# A helical minibinder against a Giardia protein

The starting design is an 85-residue helical minibinder that lays its second helix across a patch of helices and loops on the pyridoxal phosphate homeostasis protein of Giardia. All structures and binding effects described here come from computation rather than measurement.

Target sequence: MSTVAGALRDIRAGLGHAKLIAVSKTKPVEAILEAYAAGQRLFGENYVQELVKKAEAVQGVASDIEWHFIGHLQTNKARDVAFIPNCVVQTVDSDRLARRLSELRPDELGPLRVMIQINISGELTKSGCTVEDAIELAQLISALPRLRLIGLMTIGAPDASEYSFRALVDARNVIEQAVKLEEKLELSMGMSSDYQLAVKMGADYVRVGSAIFGERTYSQQKGQLQNSDE

Starting binder sequence: SYFEALDGDLSPEERRRQMIALAAEILDLLAVLGFRFAKAGGEDAADLEETIRAARELKRFALKQRVNREQIEMFERLRRRYLGE

Modelled complex:
């Protein structure tokens, strides 16, 4: 068993320029604070109500956490996310969601940072939009007053990591040629099993959960934990 | 249509926009082809692999604005077959 701090250290050693998003879905606030004490500032959450509760719970003690919403965002839940001050929504995949987030984002918080999620798997039931739609969506977001487009995100196709990462890099190239953007689009790609390849291929953010947090304390805590002094 | 980019009737900027749009559609085609390739076996997988290679080459030529009529015709056939247009 490795500690959270040890896992973070090991993962960061391989990231180069990339930033680590610690995926904390389903983990308690205590796990977030443990990672925070080890220097982690970027956390990924998949569920709106869980994110809101966690952001509130840490506000007095870890207010510099940057939250990344990496789950599917239903438009009727957009308000709760748009009000989180230090947040990035990585999963914008429709005009309707983008317009709603911009409408809801309070002026005093500054623009909400967003990424467009690209469906590079070809599976119509998966989240994300086509590259063709992403061109139009990037144009729309660039014109919306309370959003800031900072990048592209994909989950990728199972068992085809290199193909998936190449596809997102190619999508960035096409979108940046099609739309005059103020800044280069960053790439959110790579997860626990393939983040090293993602970094090699140009990921700016990787999303790692189980390799950091594991499932070690909540159903098995009857005995002692072995260690971890390291 | 993408054929208009071949005929010289478009301004250089209009031609460039059409070729970028073509490249975007090819990337969306490649997503569908890759998904089908992951599920395919045997002879079907070999055919899909060849189609993927041809689509990647076409994307590269589109971004260089060096696409010919035969390549656009190939893309239109693939779009109809795999994207339902």
């Amino acid at each position: 068993m490795s500690t959270v701090a040890g896992a973070l250290r090991d993962i960061r050693a391989g990231l180069g320029h990339a930033k680590l998003i610690a995926v904390s879905k389903t983990k308690p606030v205590e796990a977030i604070l443990e990672a925070y004490a080890a220097g982690q500032r970027l956390f990924g959450e998949n569920y709106v109500q869980e994110l809101v509760k966690k952001a509130e719970a840490v506000q007095g003690v870890a207010s510099d956490i940057e939250w990344h919403f990496i789950g599917h965002l239903q438009t009727n839940k957009a308000r709760d996310v748009a009000f989180i001050p230090n947040c990035v929504v990585q999963t914008v995949d429709s005009d309707r969601l983008a317009r709603r987030l911009s409408e809801l984002r309070p002026d005093e918080l500054g623009p909400l940072r967003v990424m467009i999620q690209i469906n590079i798997s070809g599976e119509l039931t998966k989240s994300g939009c086509t590259v063709e739609d992403a061109i139009e969506l990037a144009q729309l977001i660039s014109a919306l007053p309370r959003l800031r487009l900072i990048g592209l995100m994909t989950i990728g196709a199972p068992d085809a990591s290199e193909y998936s990462f190449r596809a997102l890099v190619d999508a960035r190239n096409v979108i940046e040629q099609a739309v005059k953007l103020e800044e280069k689009l960053e790439l959110s790609m790579g997860m626990s099993s393939d983040y090293q390849l993602a970094v090699k291929m140009g990921a700016d953010y990787v999303r790692v959960g189980s390799a950091i947090f594991g499932e070690r304390t909540y159903s098995q805590q009857k005995g002692q934990l072995q260690n971890s002094d390291e | 249509s993408y054929f208009e980019a071949l005929d010289g009737d478009l301004s250089p900027e209009e031609r460039r926009r059409q070729m970028i749009a073509l490249a975007a559609e090819i990337l969306d085609l490649l997503a569908v082809l890759g998904f089908r390739f992951a599920k395919a076996g045997g002879e079907d997988a070999a055919d899909l692999e060849e189609t993927i290679r041809a689509a990647r080459e076409l994307k590269r030529f589109a971004l260089k604005q060096r696409v010919n009529r035969e390549q656009i015709e190939m893309f239109e056939r693939l779009r109809r077959r795999y994207l339902g247009e």

At one end of helix 2, binder Arg16 and Ile20 meet the target around Gln177. In the middle, Ala24, Leu27 and Asp28 gather around target Val131, while Glu25 lies beside target Glu132. Farther along, Ala31, Val32 and Phe35 rest on the target loop from Ile120 to Glu123. From helix 3, Lys59 forms a salt bridge with target Asp170.

Each variant is made from, and compared with, the current lead, meaning the best design so far. Residues numbered above 85 always belong to the target.

## Helix 2 and its neighbours in helix 3

Mutating Leu27 to Ile appears to improve predicted binding greatly. Isoleucine keeps leucine's contacts with target Val131, Asp170 and Val174 and adds Ala167. Elsewhere, binder Ile52 reaches target Tyr163, and Asp28 is no longer close to the like charge of Glu132. The side chains are isomers, so the gain probably reflects shape: branching nearer the backbone seems to fit this largely nonpolar patch. This variant becomes the current lead.

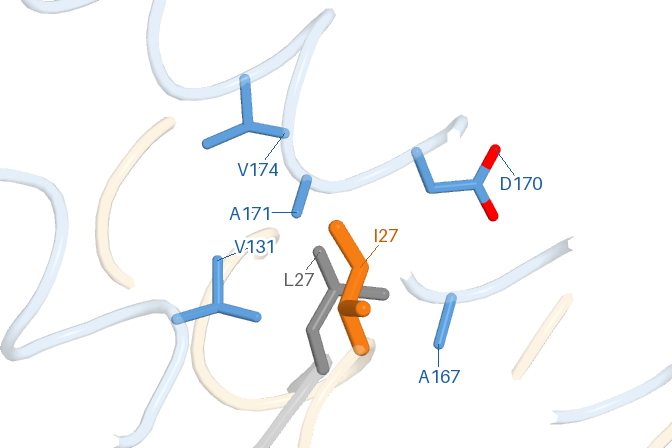
Leu27 to Ile, with the old side chain gray, the new one orange, and target Val131, Ala167, Asp170, Ala171 and Val174 blue. In every panel, a dashed line is a polar contact in that particular model; a bond that most other predictions lack is treated as absent in the text.

The predicted effect of Arg16 to Ser on binding is strongly negative. Arginine hydrogen-bonds to the backbone of target Gln177, whereas serine, presumably too short, finds no lasting partner. Binder Asp28 also loses its hydrogen bond to the Glu132 backbone, and a new contact between Phe35 and target Ala160 does not compensate.

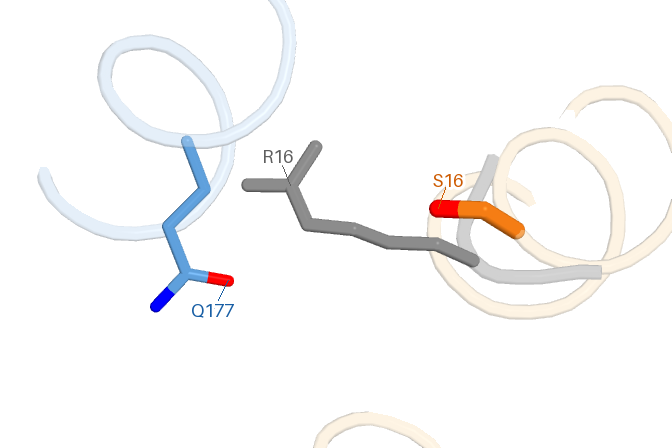
Arg16 to Ser, beside target Gln177.

Arg16 to Lys with Ile20 to Gly in the binder: likely a far poorer binder than the current lead, by prediction. The variant cannot be placed reliably on the target. Lysine keeps the charge but lacks arginine's reach toward Gln177, and glycine removes the side chain that covers Gln177 and Ala178. Either could be responsible.

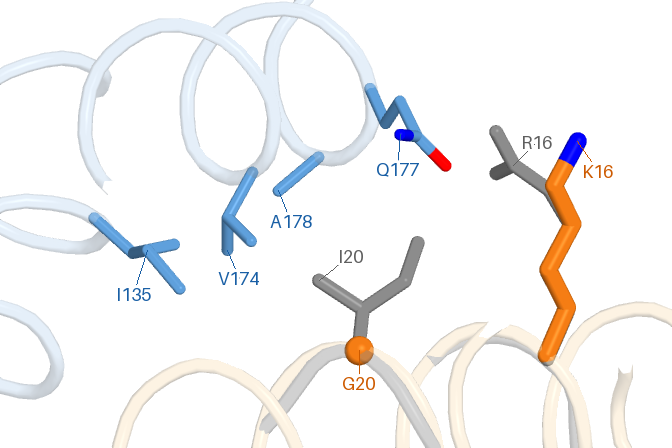
Arg16 to Lys and Ile20 to Gly, overlaid on the earlier pose, with target Ile135, Val174, Gln177 and Ala178.

With Ile27 to Val and Lys59 to Arg, the modelled interaction is severely undermined. Valine, one carbon shorter, still touches target Val131, Ala167 and Asp170 but loses Val174. Arginine preserves the salt bridge to Asp170 and also lies against it. The lost nonpolar contact is a plausible cause, although the pairing leaves this open.

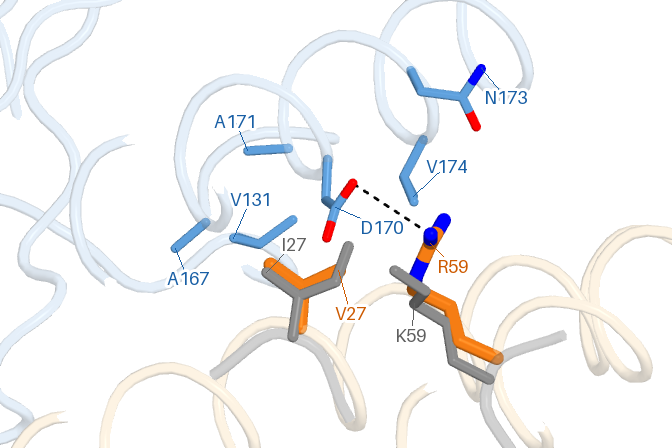
Ile27 to Val and Lys59 to Arg, with target residues including Val131, Asp170 and Val174.

Mutating Glu25 to Thr and Arg56 to Gly badly compromises predicted affinity. Each mutation removes a charge from beside a like one, target Glu132 and Arg166 respectively, but neither replacement makes a stable contact. The binder shifts, Asp28 loses its bond to the Glu132 backbone, and Ala31 leaves target Ile120. Glycine may loosen helix 3, outweighing any relief from repulsion.

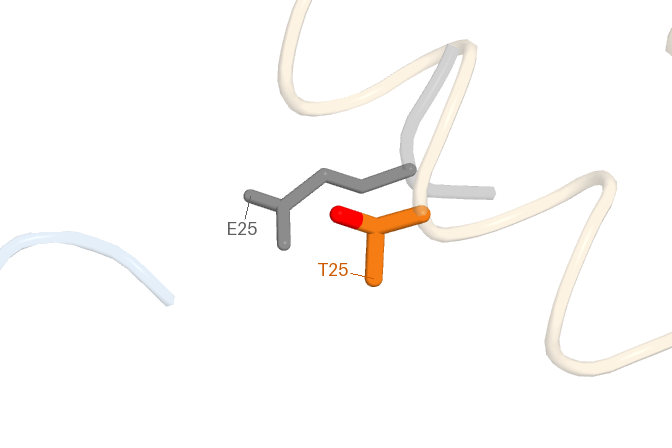
Glu25 to Thr, with the old binder overlaid on the new pose and no target residue near enough to draw.

The computed interaction between the target and the Asp28 to Tyr variant suffers heavily. Aspartate nestles against target Thr130 and Val131 and hydrogen-bonds to the backbone of Val131 and Glu132. With tyrosine, no dependable binding arrangement emerges. Backbone NH groups at the start of a helix are natural partners for a small carboxylate, which a bulky ring probably cannot replace.

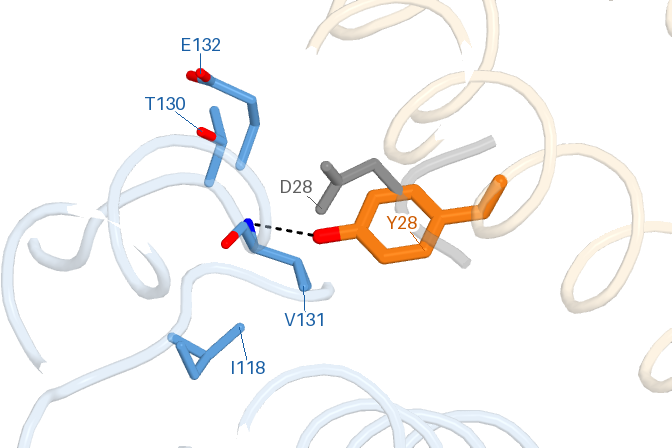
Asp28 to Tyr, with target Ile118, Thr130, Val131 and Glu132.

Ile20 to His appears to impair predicted binding severely. Isoleucine rests on target Gln177 and Ala178, while the histidine variant has no trustworthy placement. Position 20 therefore matters even with Arg16 intact, perhaps because a polar ring is costly to bury here.

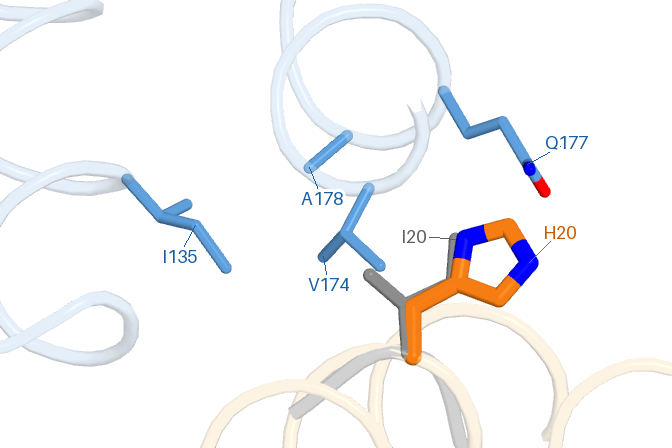
Ile20 to His, overlaid on the earlier pose, with target Ile135, Val174, Gln177 and Ala178.

The expected effect of Gly34 to Ser with Lys59 to Arg on binding is sharply negative. Serine meets target Tyr163, which glycine only grazes, and arginine keeps the Asp170 salt bridge. Despite some new contacts nearby, binder Ile27 loses Ala167, Phe35 loses Ala157 and Phe37 loses Tyr163. Serine may wedge the surfaces apart, but Arg59, present in an earlier poor variant too, cannot be cleared.

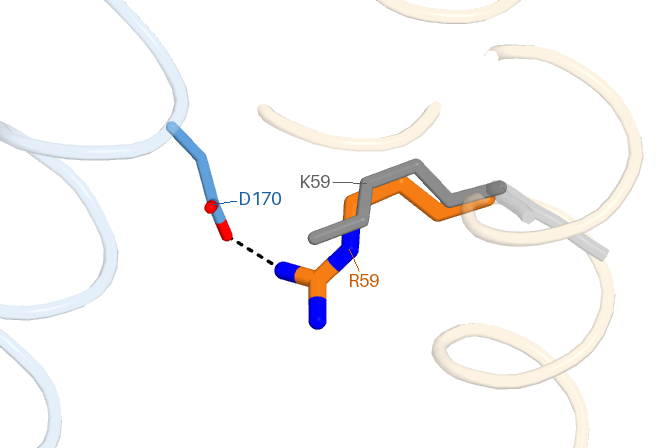
Lys59 to Arg, beside target Asp170.

## Around target Val174 and Glu132

Tyr2 to Phe with Leu63 to Phe gives what is predicted to be a poorer binder than the current lead. In helix 1, removing the hydroxyl ends a marginal contact with target Glu132. In helix 3, Phe63 settles on Val174, which leucine only brushes, and Lys59 presses against target Asp170. The added packing brings no net benefit.

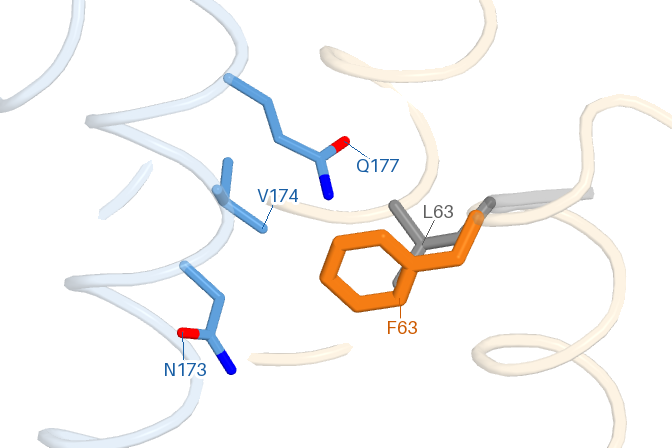
Leu63 to Phe, with target Asn173, Val174 and Gln177.

Due to Asp28 to Ile, the predicted interaction is greatly undermined, and the binder's position becomes uncertain. Isoleucine's side chain cannot accept hydrogen bonds from the backbone of target Val131 and Glu132. Together with the tyrosine result, this suggests that the site needs aspartate's compact polar group.

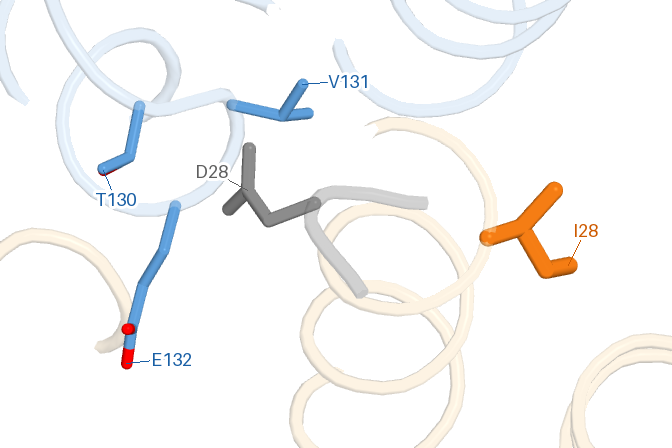
Asp28 to Ile, overlaid on the earlier pose, with target Thr130, Val131 and Glu132.

The Leu63 to Phe mutation, made alone, compromises computed affinity. The ring again turns a glancing contact with target Val174 into a firm one, so the contacts do not explain the loss. Phe63 is unfavourable even with Tyr2 retained.

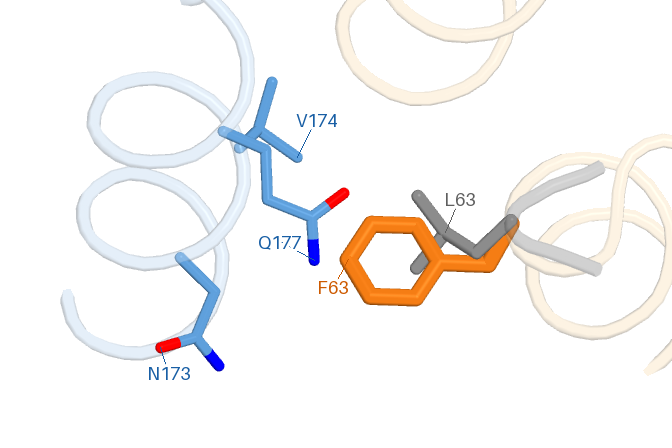
Leu63 to Phe, beside target Asn173, Val174 and Gln177.

## The target loops, Tyr163 and the interface rim

The modelled interaction between the target and the variant carrying Ala31 to Gly and Phe37 to His benefits. Histidine stays against target Tyr163 and adds a hydrogen bond that phenylalanine cannot make. Glycine largely gives up alanine's contact with Ile120, while binder Phe35 gains contact with Ser121. The new bond is an attractive explanation, though neither mutation is isolated. Both are carried forward in the current lead.

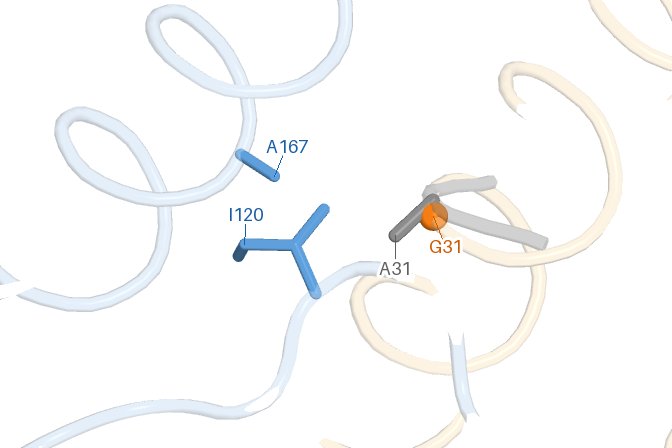
Ala31 to Gly, with target Ile120 and Ala167.

Glu25 to Lys appears to have no effect on predicted binding. Both side chains lie against target Glu132, and lysine converts a like-charge pairing into a salt bridge. Such bridges often yield little when water competes for the charges, which may apply here. The mutation is not kept.

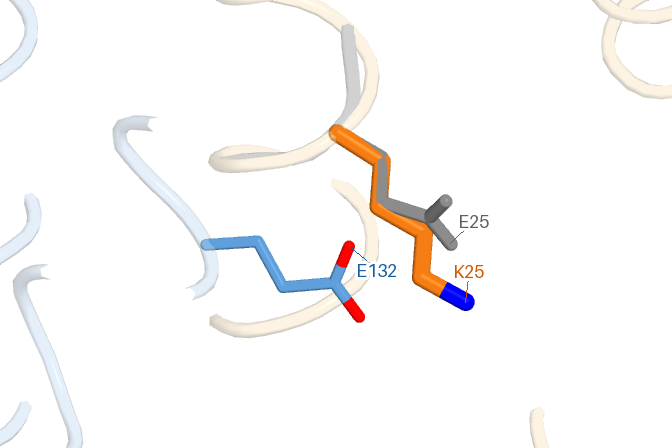
Glu25 to Lys, beside target Glu132.

The computed effect of His37 to Gly with Leu63 to Phe on binding is strongly negative. Glycine forfeits both the packing and the hydrogen bond with target Tyr163, and binder Ala38 parts from Ala160. Phe63 meets Val174 as before. Because Phe63 alone costs less in the previous lead, losing the ring at position 37 probably adds to the damage.

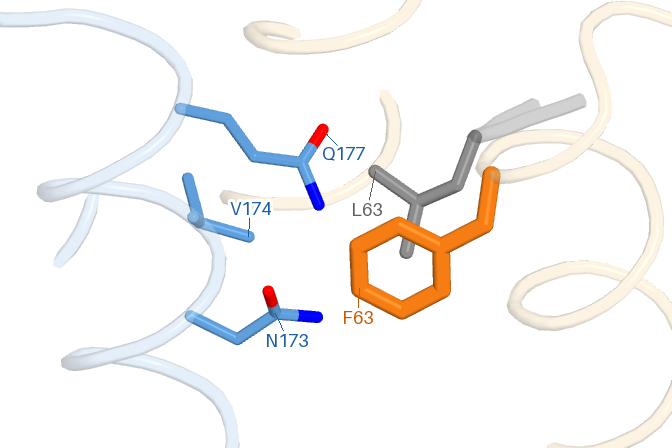
Leu63 to Phe, near target Asn173, Val174 and Gln177.

Phe35 to His in the binder: likely on par with the current lead in predicted binding. Phenylalanine spans target Ser121, Glu123 and Ala157, whereas histidine retains only Ser121. The other loop contacts thus seem to contribute little. The current lead keeps Phe35.

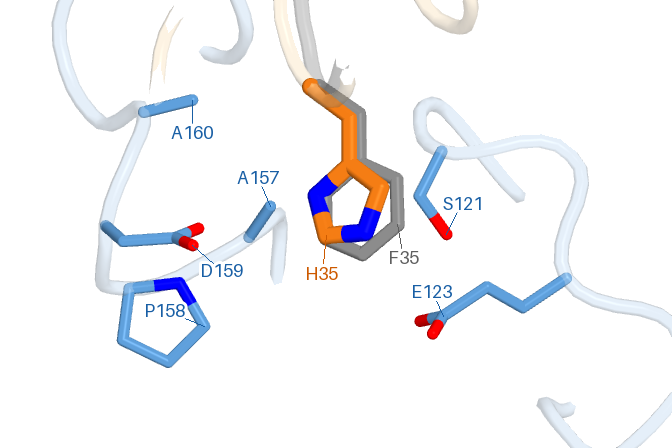
Phe35 to His, with target residues including Ser121, Glu123 and Ala157.

With Glu25 to Gly and Ile52 to Tyr, the predicted interaction is reinforced. Tyrosine takes over isoleucine's contact with target Tyr163, offering it an aromatic partner. Glycine scarcely reaches Glu132, which now gains a hydrogen bond from binder Tyr2 and a salt bridge from Arg79 in helix 4. Ile20 also picks up target Val174. Removing the glutamate may open Glu132 to these partners, but the credit cannot be divided. This variant becomes the current lead.

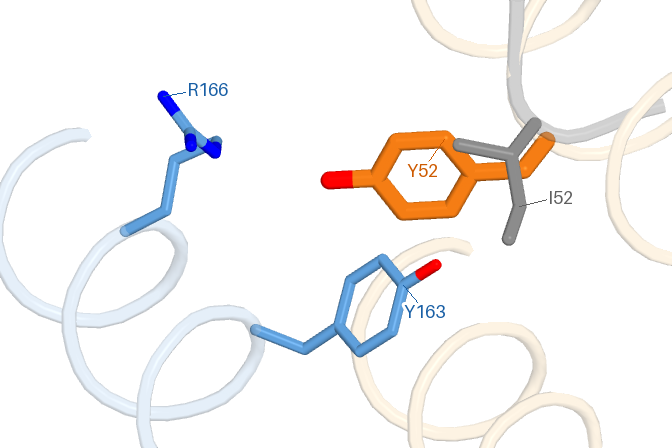
Ile52 to Tyr, with target Tyr163 and Arg166.

## The target helices bearing Glu132 and Gln177

The Gly25 to Tyr mutation compromises expected affinity. The ring lies against target Glu132, and binder Arg56 meets Arg166, but Tyr2 loses its hydrogen bond to Glu132 and Ile20 leaves Val174. A bulky ring here seems to displace more useful contacts than it supplies.

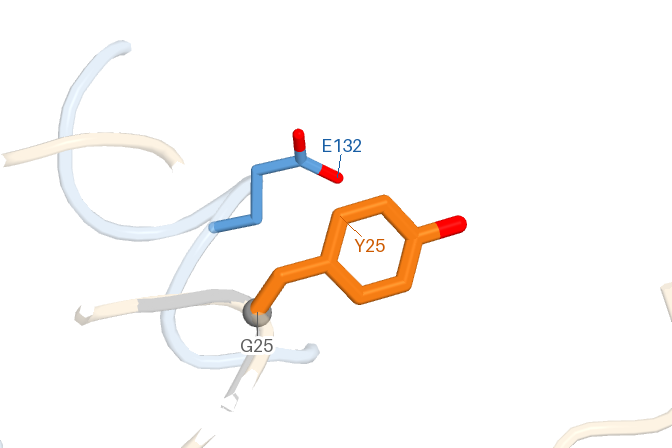
Gly25 to Tyr, beside target Glu132.

The predicted interaction between the target and the variant with Ile20 to Phe and Leu63 to Gln is essentially unaffected. Phenylalanine covers target Val174, Gln177 and Ala178 as isoleucine does, suggesting that histidine's difficulty here is polarity more than size. Gln63 improves on leucine's faint contact by touching Val174 and hydrogen-bonding to Asn173. Binder Ala23 and Ala24 gain packing, but the salt bridge from Lys59 to Asp170 disappears. Gains and losses may cancel, and neither mutation is kept.

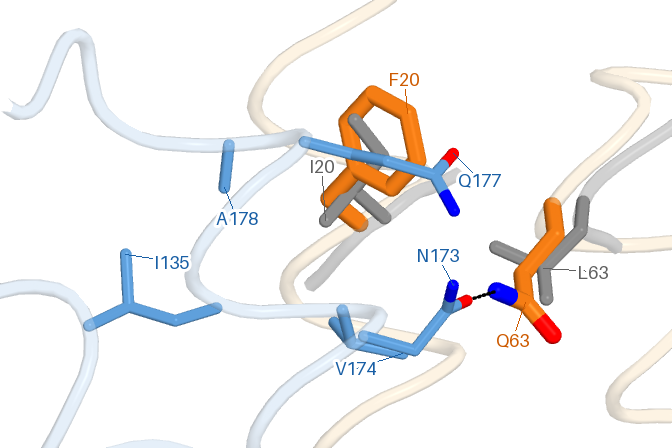
Ile20 to Phe and Leu63 to Gln, with target Ile135, Asn173, Val174, Gln177 and Ala178.

## The whole interface

The best design combines Glu25 to Gly, Leu27 to Ile, Ala31 to Gly, Phe37 to His and Ile52 to Tyr. Its interface is modelled with confidence, and it is predicted to bind far better than the starting design.

Final binder sequence: SYFEALDGDLSPEERRRQMIALAAGIIDLLGVLGFRHAKAGGEDAADLEETYRAARELKRFALKQRVNREQIEMFERLRRRYLGE

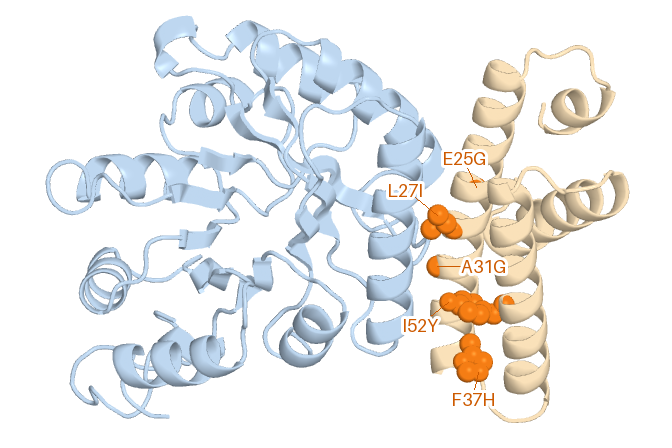
The final complex, with the target pale blue, the binder pale orange and side chains that differ from the start as orange spheres.

The predictions favour a binder anchored through helix 2. Isoleucine at 27 fits among target Val131, Ala167 and Val174, and aspartate at 28 engages the backbone of Val131 and Glu132. Near target Gln177, they favour arginine's long reach at 16 and a substantial nonpolar side chain at 20.

On the evidence of paired mutations, they also favour rings against target Tyr163, with a hydrogen-bonding histidine at 37 and tyrosine at 52. These come with glycines at 31 and 25, the latter apparently leaving target Glu132 accessible to Tyr2 and Arg79.

The predictions disfavour serine at 16, histidine at 20, tyrosine or isoleucine at 28, phenylalanine at 63, and tyrosine in place of Gly25. Shortening the side chain at 27 or 37 also looks risky, though each is tested only alongside another mutation. On this target, an extra contact or salt bridge does not by itself ensure better predicted binding.